Biochemist: The target is ClpS from Bacteroidota, an adaptor of the Clp protease, and the binder is an antibody Fv.

Target sequence: MATFIQNSIRDYEDPKRKYEEDVLVLDEVDDVYKLILHNDDIHTFDEVINALIEICNHDLLQAEQCTMLVHYKGKCTVKTGSMDLLKPMHEKLIARSLTSEIV

Starting Fv: VH: EVQLVESGAEVKKPGSSVKVSCKASGGFPEMSIFSWVRQAPGQGLEWMGGIIPEFDLTNYAQKFQGRVTITADRSTSTVYMELSGLRSEDTAVYYCARNNLSEDTDDTALWGRGTLVTVSS VL: QSVLTQPPSASGTPGQRVTISCSGSSSYFRLGSFYWYQQLPGTAPKLLIYRNNKRPSGVPDRFSGSKSGTSASLAISGLRSEDEADYYCATIRLVRVIMVFGGGTKLTVL

A model of the two together, with the target as the first chain:
Amino acid sequence: MATFIQNSIRDYEDPKRKYEEDVLVLDEVDDVYKLILHNDDIHTFDEVINALIEICNHDLLQAEQCTMLVHYKGKCTVKTGSMDLLKPMHEKLIARSLTSEIV
Amino acid sequence: EVQLVESGAEVKKPGSSVKVSCKASGGFPEMSIFSWVRQAPGQGLEWMGGIIPEFDLTNYAQKFQGRVTITADRSTSTVYMELSGLRSEDTAVYYCARNNLSEDTDDTALWGRGTLVTVSS
Amino acid sequence: QSVLTQPPSASGTPGQRVTISCSGSSSYFRLGSFYWYQQLPGTAPKLLIYRNNKRPSGVPDRFSGSKSGTSASLAISGLRSEDEADYYCATIRLVRVIMVFGGGTKLTVL
């Protein structure tokens, strides 16, 4: 169940039974990182949109919304997930001279 | 229930202006686009222009550039369209429409009931 | 020039499946997010399909949308007499604040 929008905010997994919840929480120490794209004054909207579609697997609506947030609000969370997921995306964004970080 | 409530029908003379209002009872959600779309008798839908109130960004169809002005008032949750230099061919029903460009809502395009503007001498 | 072309008319018999095409004039539409609207006589348009293939709540699943390249298609299965209406495709580009409508298709149910 991924409810999803611009700021890729996601809920925690359902809490578990008393004991299993504690174990599950420990086992999920946790890989939930955010890939953030920051504004620059160099790239066109279309360049950013295409990068988000090609690298972060956005559909057009997601990419356009994030591009507007980056431009008008300074930054946007473009993906959430594990470091294994985000690191290659981050590296590809950097290779296009875009300003991203993983937090 | 969220609705778009447009102002009432108008009869105008050639050369004058008309300003139609569209009150959005649900306000201006993030990333919403409000459009003005007209339909002349027996004709198709014709996009005139739109506004993203969150960023105060507007754009107009080339055909209407210079004659149309679209504005939004966040304090009253109302979008306006003003069309100047009216001619008989501007007789049409004028719709406001909202697209919520969010994955979280099923109501991504609301339409007003339409405002008939009749231009006659 | 960005144009969406629809057939001016379409027809079908009750119970059958009909499709209505919407062809984009250029590669501008390749990434496009397509919308479909139904307009019953004397009423405002109503959203049937958004973002290529999604249905709003209350729209029956016999309406479906698809996209291929720069073109979109609306399919209506189990055709009913109340489906007789005008149908419009459209695209929206958020960052450009632009909406493009097709010319509309008058659907007749025979």
């Amino acid at each position: 169940m991924a409810t999803f929008i611009q700021n890729s905010i996601r809920d925690y997994e359902d809490p578990k039974r008393k004991y299993e919840e504690d174990v599950l929480v420990l086992d999920e120490v946790d890989d939930v990182y955010k890939l953030i794209l920051h504004n620059d004054d160099i790239h066109t909207f279309d360049e950013v949109i295409n990068a988000l579609i090609e690298i972060c697997n956005h559909d057009l609506l997601q990419a356009e919304q994030c591009t507007m947030l980056v431009h008008y609000k300074g930054k946007c969370t473009v993906k959430t997930g594990s470091m294994d997921l985000l690191k290659p995306m981050h590296e590809k964004l950097i290779a296009r001279s875009l300003t991203s970080e993983i937090v | 229930e969220v609705q778009l409530v447009e102002s009432g029908a108008e009869v105008k003379k050639p050369g004058s202006s008309v300003k139609v209002s569209c009150k959005a009872s649900g306000g201006f959600p993030e990333m919403s686009i409000f459009s003005w779309v007209r339909q002349a008798p027996g004709q198709g839908l014709e996009w005139m222009g739109g506004i993203i109130p969150e960023f105060d960004l507007t754009n107009y169809a080339q055909k209407f550039q210079g004659r149309v002005t679209i504005t939004a008032d966040r304090s009253t949750s109302t979008v306006y369209m003003e069309l100047s230099g009216l001619r008989s061919e501007d007789t049409a029903v004028y719709y406001c429409a909202r697209n919520n460009l969010s994955e979280d809502t099923d109501d991504t395009a609301l339409w007003g009931r339409g405002t008939l503007v009749t231009v006659s001498s | 020039q960005s144009v969406l072309t629809q057939p001016p008319s379409a027809s079908g018999t009750p119970g059958q499946r009909v499709t209505i095409s919407c062809s984009g004039s250029s590669s501008y539409f390749r990434l496009g997010s397509f919308y479909w609207y139904q307009q019953l006589p004397g009423t405002a348009p109503k959203l049937l399909i958004y973002r290529n293939n999604k249905r709003p709540s209350g729209v029956p699943d016999r309406f479906s949308g698809s996209k291929s390249g720069t073109s979109a298609s609306l399919a209506i299965s189990g055709l009913r007499s109340e489906d007789e209406a005008d149908y419009y495709c459209a695209t929206i580009r958020l960052v450009r604040v632009i909406m493009v409508f097709g010319g509309g298709t008058k659907l007749t149910v025979l």

Where is the site?

Structural biologist: On a mostly helical surface spanning Phe45 to Lys73. Numbering is sequential along each chain; antibody residues are marked heavy or light, and unmarked residues are the target's. Every structure and every rise or fall in binding here is computed, with no measurement to confirm it.

Biochemist: Take heavy Phe34→Asn + light Arg93→Ser. The phenylalanine has no steady target contact; the arginine, in CDR-L3, forms a salt bridge with Glu64.

Structural biologist: This candidate is superior by the score and becomes the baseline. Light Ser93 hydrogen-bonds to Glu64, while heavy Asn34 also stays clear of the target. Neighboring contacts rearrange, so neither swap can claim the credit.

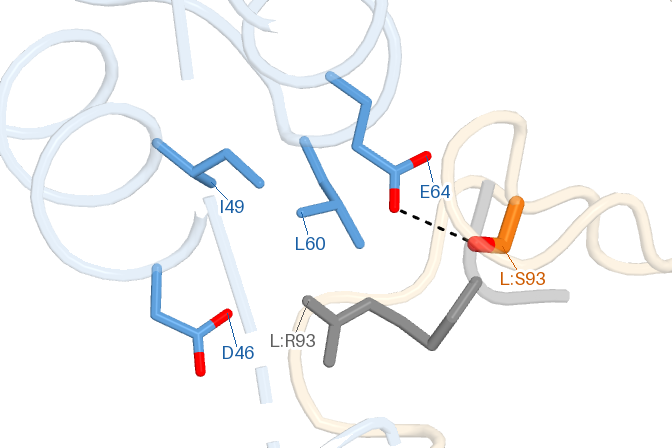
Light Arg93→Ser near Glu64, with the old side chain gray, the new one orange and target residues blue. The close-ups each come from a single predicted structure, whose polar contacts are dashed; the text follows the consensus of the predictions, so the two can differ.

Biochemist: What about heavy Met31→Asp + light Leu31→Gln? The methionine lies against Gln65, Met68 and Leu69, the leucine against Leu60.

Structural biologist: A predicted loss. The pose shifts, and heavy Asp31 keeps only a hydrogen bond to Gln65, while light Gln31 still meets Leu60. Giving up the methionine's hydrophobic packing probably contributes.

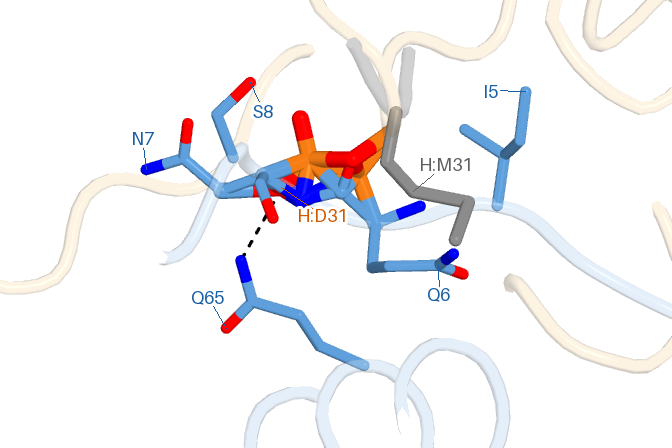
Heavy Met31→Asp near Gln65, with the old binder laid onto the new pose.

Biochemist: And heavy Leu101→Phe + light Val95→Tyr? The leucine touches Leu61, Gln62 and Gln65; the valine touches Phe45, Glu64 and Met68.

Structural biologist: They bring a predicted gain, and both carry forward. Light Tyr95 keeps those contacts, adds Ile49 and hydrogen-bonds to Asp46. A ring tipped with a hydroxyl plausibly suits this hydrophobic patch with its acidic edge. Heavy Phe101 may help too, resting on Leu61 with a backbone hydrogen bond to Gln65.

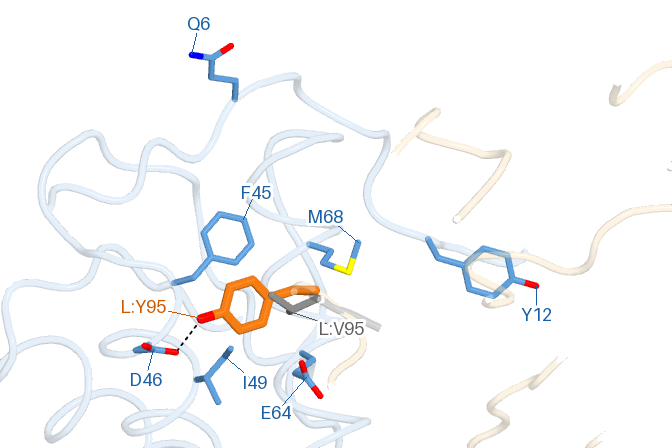
Light Val95→Tyr among Phe45, Asp46, Ile49, Glu64 and Met68.

Biochemist: How does light Gly32→Pro + light Ile92→Ser fare? Both old residues graze Leu60, and the isoleucine also brushes Leu61 and Glu64.

Structural biologist: It is far inferior by the score. Light Pro32 packs against Leu60 and Leu61, but light Ser92 makes no steady contact, and light Leu94 leaves Leu61. The old residues may support the loops' shapes.

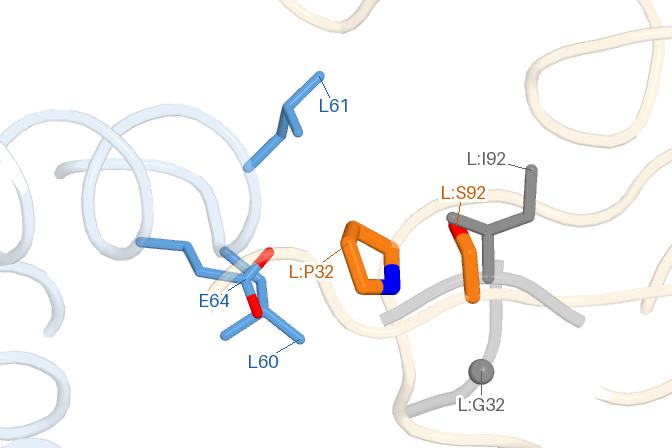
Light Gly32→Pro + light Ile92→Ser near Leu60, Leu61 and Glu64, with the old binder laid onto the new pose.

Biochemist: Consider light Ser93→Thr + light Tyr95→Val. The serine hydrogen-bonds to Glu64, and the tyrosine to Asp46 from the Phe45 patch.

Structural biologist: The result is a predicted loss. Light Val95 still covers the patch but cannot bond to Asp46, and light Thr93 only skims Glu64. The missing hydrogen bonds are the likely cost.

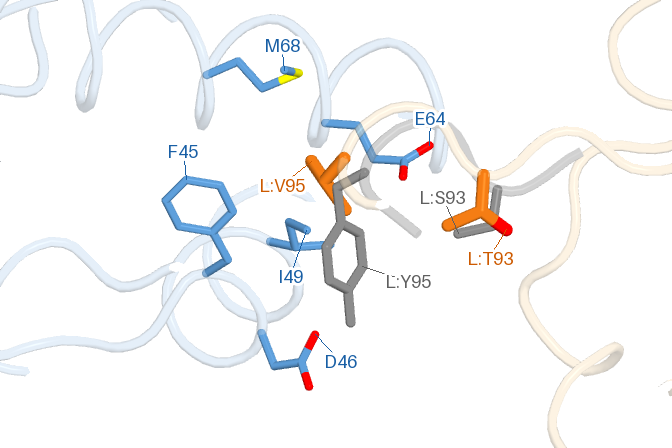
Light Ser93→Thr + light Tyr95→Val near Phe45, Asp46 and Glu64.

Biochemist: And light Ser93→Arg + light Tyr95→Val, replacing the same partners of Glu64 and Asp46?

Structural biologist: About level by the score, so the baseline stays. Light Arg93 forms a salt bridge with Glu64 and leans on Leu60, perhaps offsetting the lost Asp46 bond. Alongside light Val95, arginine does better than threonine.

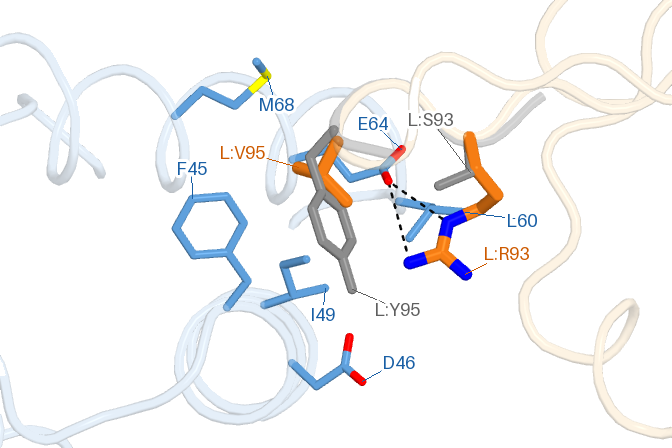
Light Ser93→Arg + light Tyr95→Val near Asp46, Leu60 and Glu64.

Biochemist: What of heavy Phe55→Asn + light Ser93→Asp? The CDR-H2 ring sits on Met68 and Tyr72, and the serine bonds to Glu64.

Structural biologist: A large predicted loss follows. Heavy Asn55 holds Tyr72 but loses Met68, and light Asp93 puts a negative charge beside Glu64. Reduced packing and repulsion could both be responsible.

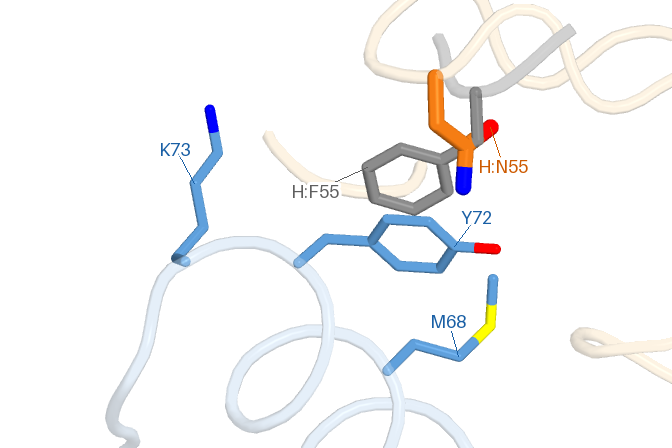
Heavy Phe55→Asn near Met68, Tyr72 and Lys73.

Biochemist: In CDR-L2, take light Arg51→Lys + light Lys54→Arg. Both old residues form salt bridges with Asp59, and the arginine also touches Leu61.

Structural biologist: That candidate is inferior by the score. Light Lys51 hardly reaches either residue, and light Arg54 has no steady contact. The charges are unchanged yet both bridges vanish, suggesting that side-chain reach and geometry matter.

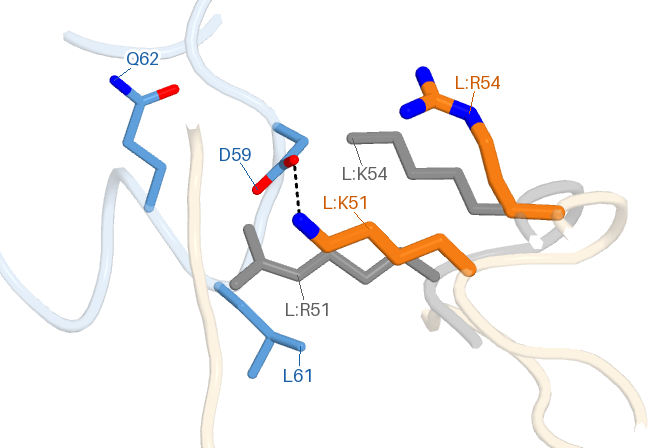
Light Arg51→Lys + light Lys54→Arg near Asp59, Leu61 and Gln62.

Biochemist: How about light Leu31→Gly + light Leu94→Asp? The first grazes Asn50, Ile53 and Leu60. The second nestles among Leu61, Glu64, Gln65 and Met68, its backbone bonded to Glu64.

Structural biologist: The predicted loss is large. The antibody cannot be placed reliably, so there are no new contacts to read. An acid between hydrophobic residues and beside Glu64 is probably unwelcome, though the glycine may also loosen CDR-L1.

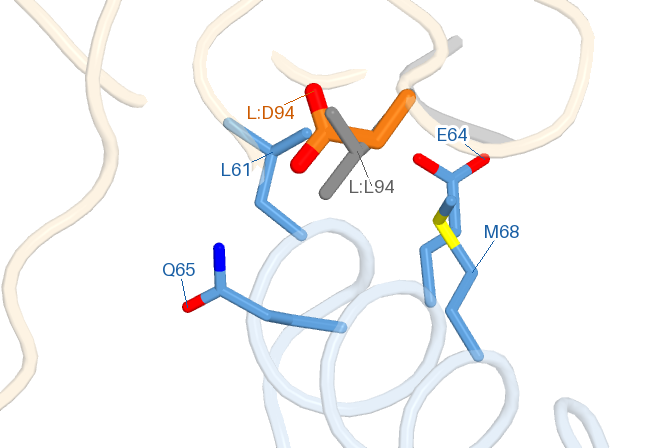
Light Leu94→Asp with Leu61, Glu64, Gln65 and Met68.

Biochemist: And light Ser93→Arg + light Leu94→Ala, replacing the serine at Glu64 and that leucine between Leu61 and Met68?

Structural biologist: Far inferior by the score. Light Arg93 bridges to Glu64, but light Ala94 loses Leu61, Gln65 and Met68. Since the arginine is tolerated alongside light Val95, the likelier cause is the space alanine leaves empty.

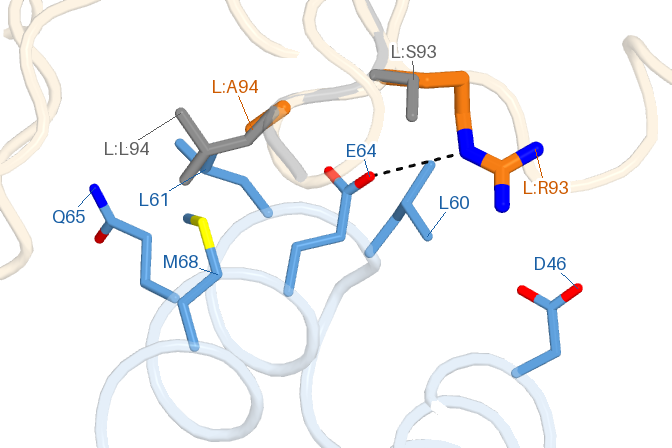
Light Ser93→Arg + light Leu94→Ala near Leu61, Glu64, Gln65 and Met68.

Biochemist: What happens with light Ser33→Thr + light Leu94→Tyr? The serine brushes Leu60 and Leu61, and the leucine spans Leu61 to Met68.

Structural biologist: They produce a large predicted loss. Both new side chains meet Leu61, but the pose shifts, light Tyr94 misses Gln65 and Met68, and light Tyr95 loses its backbone bond to Glu64. The added ring seems too bulky here.

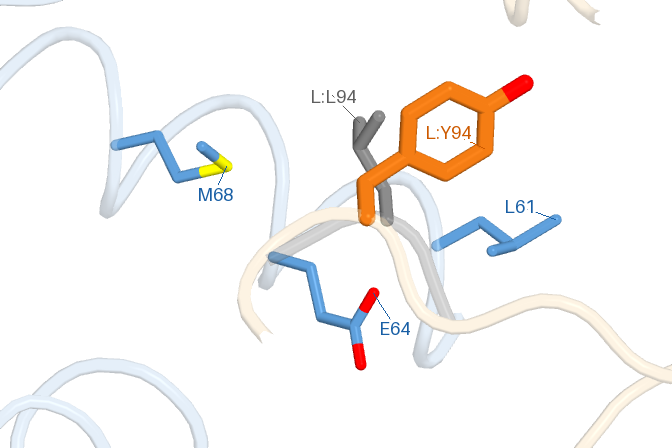
Light Leu94→Tyr near Leu61, Glu64 and Met68, with the old binder laid onto the new pose.

Biochemist: Take heavy Phe55→Leu + light Arg51→Asn. The ring covers Met68 and Tyr72; the arginine pairs with Asp59 and touches Leu61.

Structural biologist: By the score, this is far inferior. Heavy Leu55 keeps only Tyr72, while light Asn51 makes a hydrogen bond in place of the Asp59 salt bridge and leaves Leu61. Both ends of the interface probably suffer.

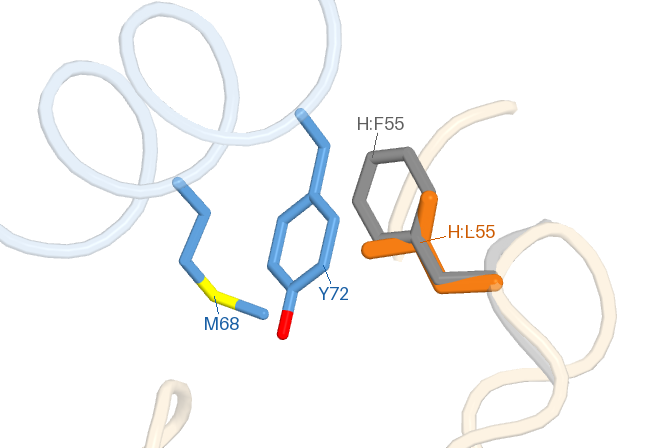
Heavy Phe55→Leu near Met68 and Tyr72, with the old binder laid onto the new pose.

Biochemist: And light Ser93→Gly + light Tyr95→Ile, where the old side chains hydrogen-bond to Glu64 and Asp46 respectively?

Structural biologist: A large predicted loss. Light Gly93 scarcely meets Glu64; light Ile95 picks up Thr67 but drops Ile49 and Asp46. Light Arg96 also loses its salt bridge with Asp46, so CDR-L3 seems poorly anchored to both acids.

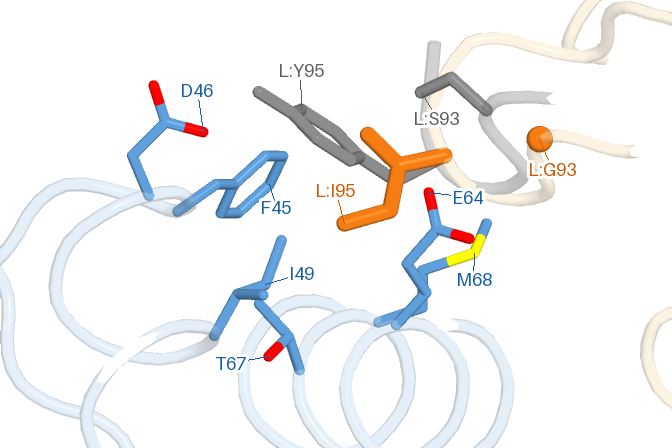
Light Ser93→Gly + light Tyr95→Ile near Asp46, Ile49, Glu64 and Thr67.

Biochemist: What about heavy Phe55→Leu + light Leu31→Arg? The ring lies on Met68 and Tyr72, and the leucine skims Asn50, Ile53 and Leu60.

Structural biologist: It comes out inferior by the score. Light Arg31 gains packing on Ile53 and a salt bridge with Glu54, but heavy Leu55 again misses Met68, and light Leu94 slips off Leu61. Those losses apparently outweigh the new bridge.

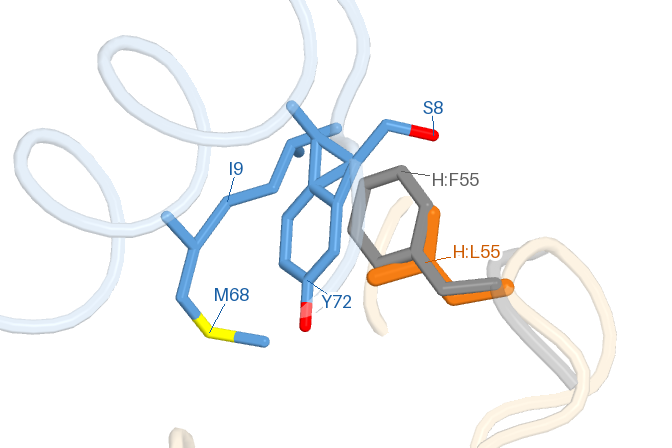
Heavy Phe55→Leu by Met68 and Tyr72, with the old binder laid onto the new pose.

Biochemist: Consider light Tyr35→Phe + light Leu94→Ile. The tyrosine just grazes Leu61, while the leucine contacts Leu61, Glu64, Gln65 and Met68.

Structural biologist: This is a predicted gain, and it becomes the baseline. Light Phe35 and light Ser33 now press against Leu61. Light Ile94 retains Leu61, Gln65, Met68 and the backbone bond to Glu64. Snugger packing around Leu61 may explain it, though the swaps cannot be separated.

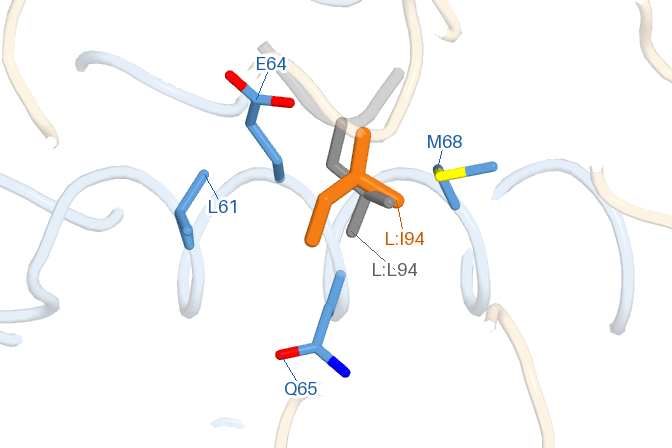
Light Leu94→Ile among Leu61, Glu64, Gln65 and Met68.

Biochemist: And light Ile94→Val + light Tyr95→Lys? The isoleucine touches Leu61, Gln65 and Met68; the tyrosine covers Phe45, Ile49, Glu64 and Met68 and bonds to Asp46.

Structural biologist: The pair is inferior by the score. Light Val94 loses Gln65. Light Lys95 bridges to Asp46 but gives up Ile49 and Met68, and the salt bridges of light Lys54 and light Arg96 disappear. The new charge seems a poor trade for that packing.

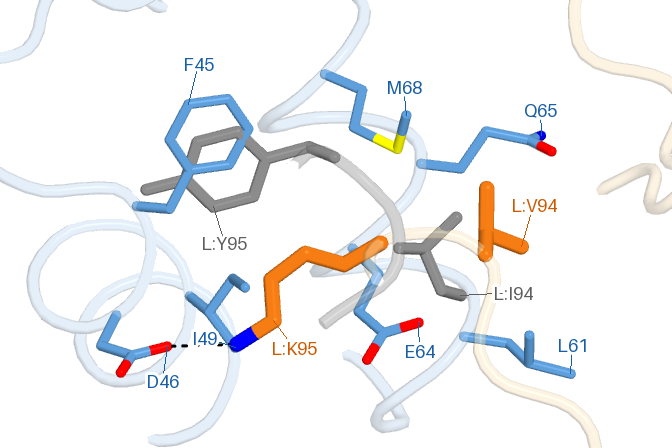
Light Ile94→Val + light Tyr95→Lys near Asp46, Ile49, Gln65 and Met68.

Biochemist: How does heavy Leu57→Pro + light Gly32→His do? The leucine rests on Tyr72, and the glycine brushes Leu60.

Structural biologist: It gives a predicted loss. Light His32 packs against Leu60, but heavy Pro57 only skims Met68 and Tyr72, heavy Phe55 leaves Met68, and light Lys54 leaves Asp59. Proline may distort CDR-H2, and histidine may unsettle the light chain's fit.

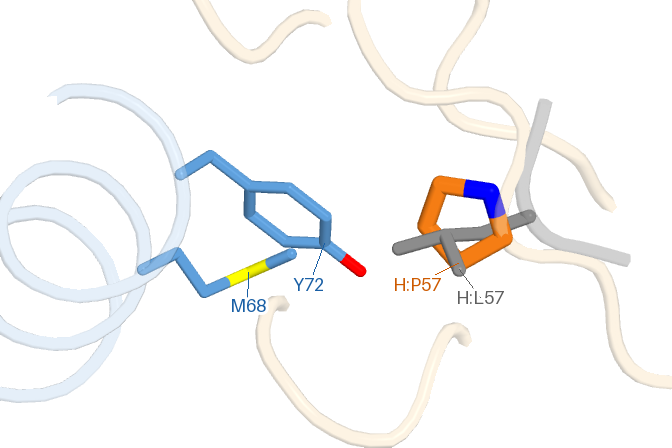
Heavy Leu57→Pro near Met68 and Tyr72.

Biochemist: Which design is best overall?

Structural biologist: The one carrying heavy Phe34→Asn + heavy Leu101→Phe + light Tyr35→Phe + light Arg93→Ser + light Leu94→Ile + light Val95→Tyr. It is far superior to the start by the score, with a confidently modelled interface.

Final Fv: VH: EVQLVESGAEVKKPGSSVKVSCKASGGFPEMSINSWVRQAPGQGLEWMGGIIPEFDLTNYAQKFQGRVTITADRSTSTVYMELSGLRSEDTAVYYCARNNFSEDTDDTALWGRGTLVTVSS VL: QSVLTQPPSASGTPGQRVTISCSGSSSYFRLGSFFWYQQLPGTAPKLLIYRNNKRPSGVPDRFSGSKSGTSASLAISGLRSEDEADYYCATISIYRVIMVFGGGTKLTVL

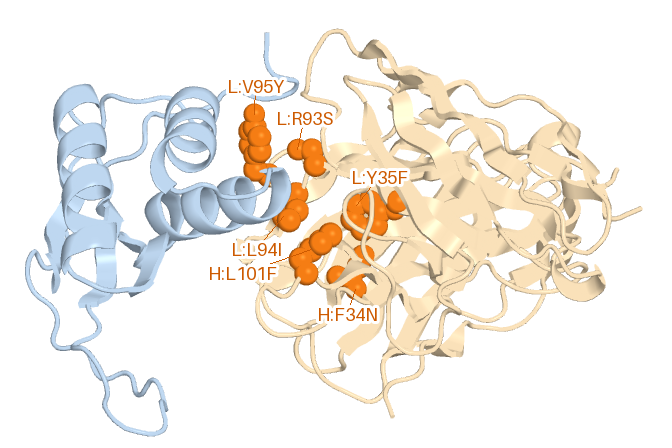
The final complex, with the target pale blue, the binder pale orange and side chains that differ from the start as orange spheres.

Biochemist: So what does this target want from a binder?

Structural biologist: The predictions favor hydrophobic packing flanked by well-placed polar partners, though the swaps come in pairs, so individual preferences are inferred. CDR-L3 is central: serine or arginine at light 93 for Glu64, isoleucine or leucine at light 94 between Leu61 and Met68, and tyrosine at light 95 to cover Phe45 and Ile49 while bonding to Asp46.

Around that core, they favor phenylalanines at light 35 and heavy 101 against Leu61, with heavy Met31, heavy Phe55 and heavy Leu57 over the surface from Met68 to Tyr72. Light Arg51 and light Lys54 pair with Asp59, light Arg96 with Asp46, and heavy Glu30 and heavy Glu54 with Lys73.

They disfavor acids beside Glu64, a much smaller or bulkier residue at light 94, removing the ring at heavy 55, replacing light Gly32, and trading hydrophobic packing for an extra salt bridge.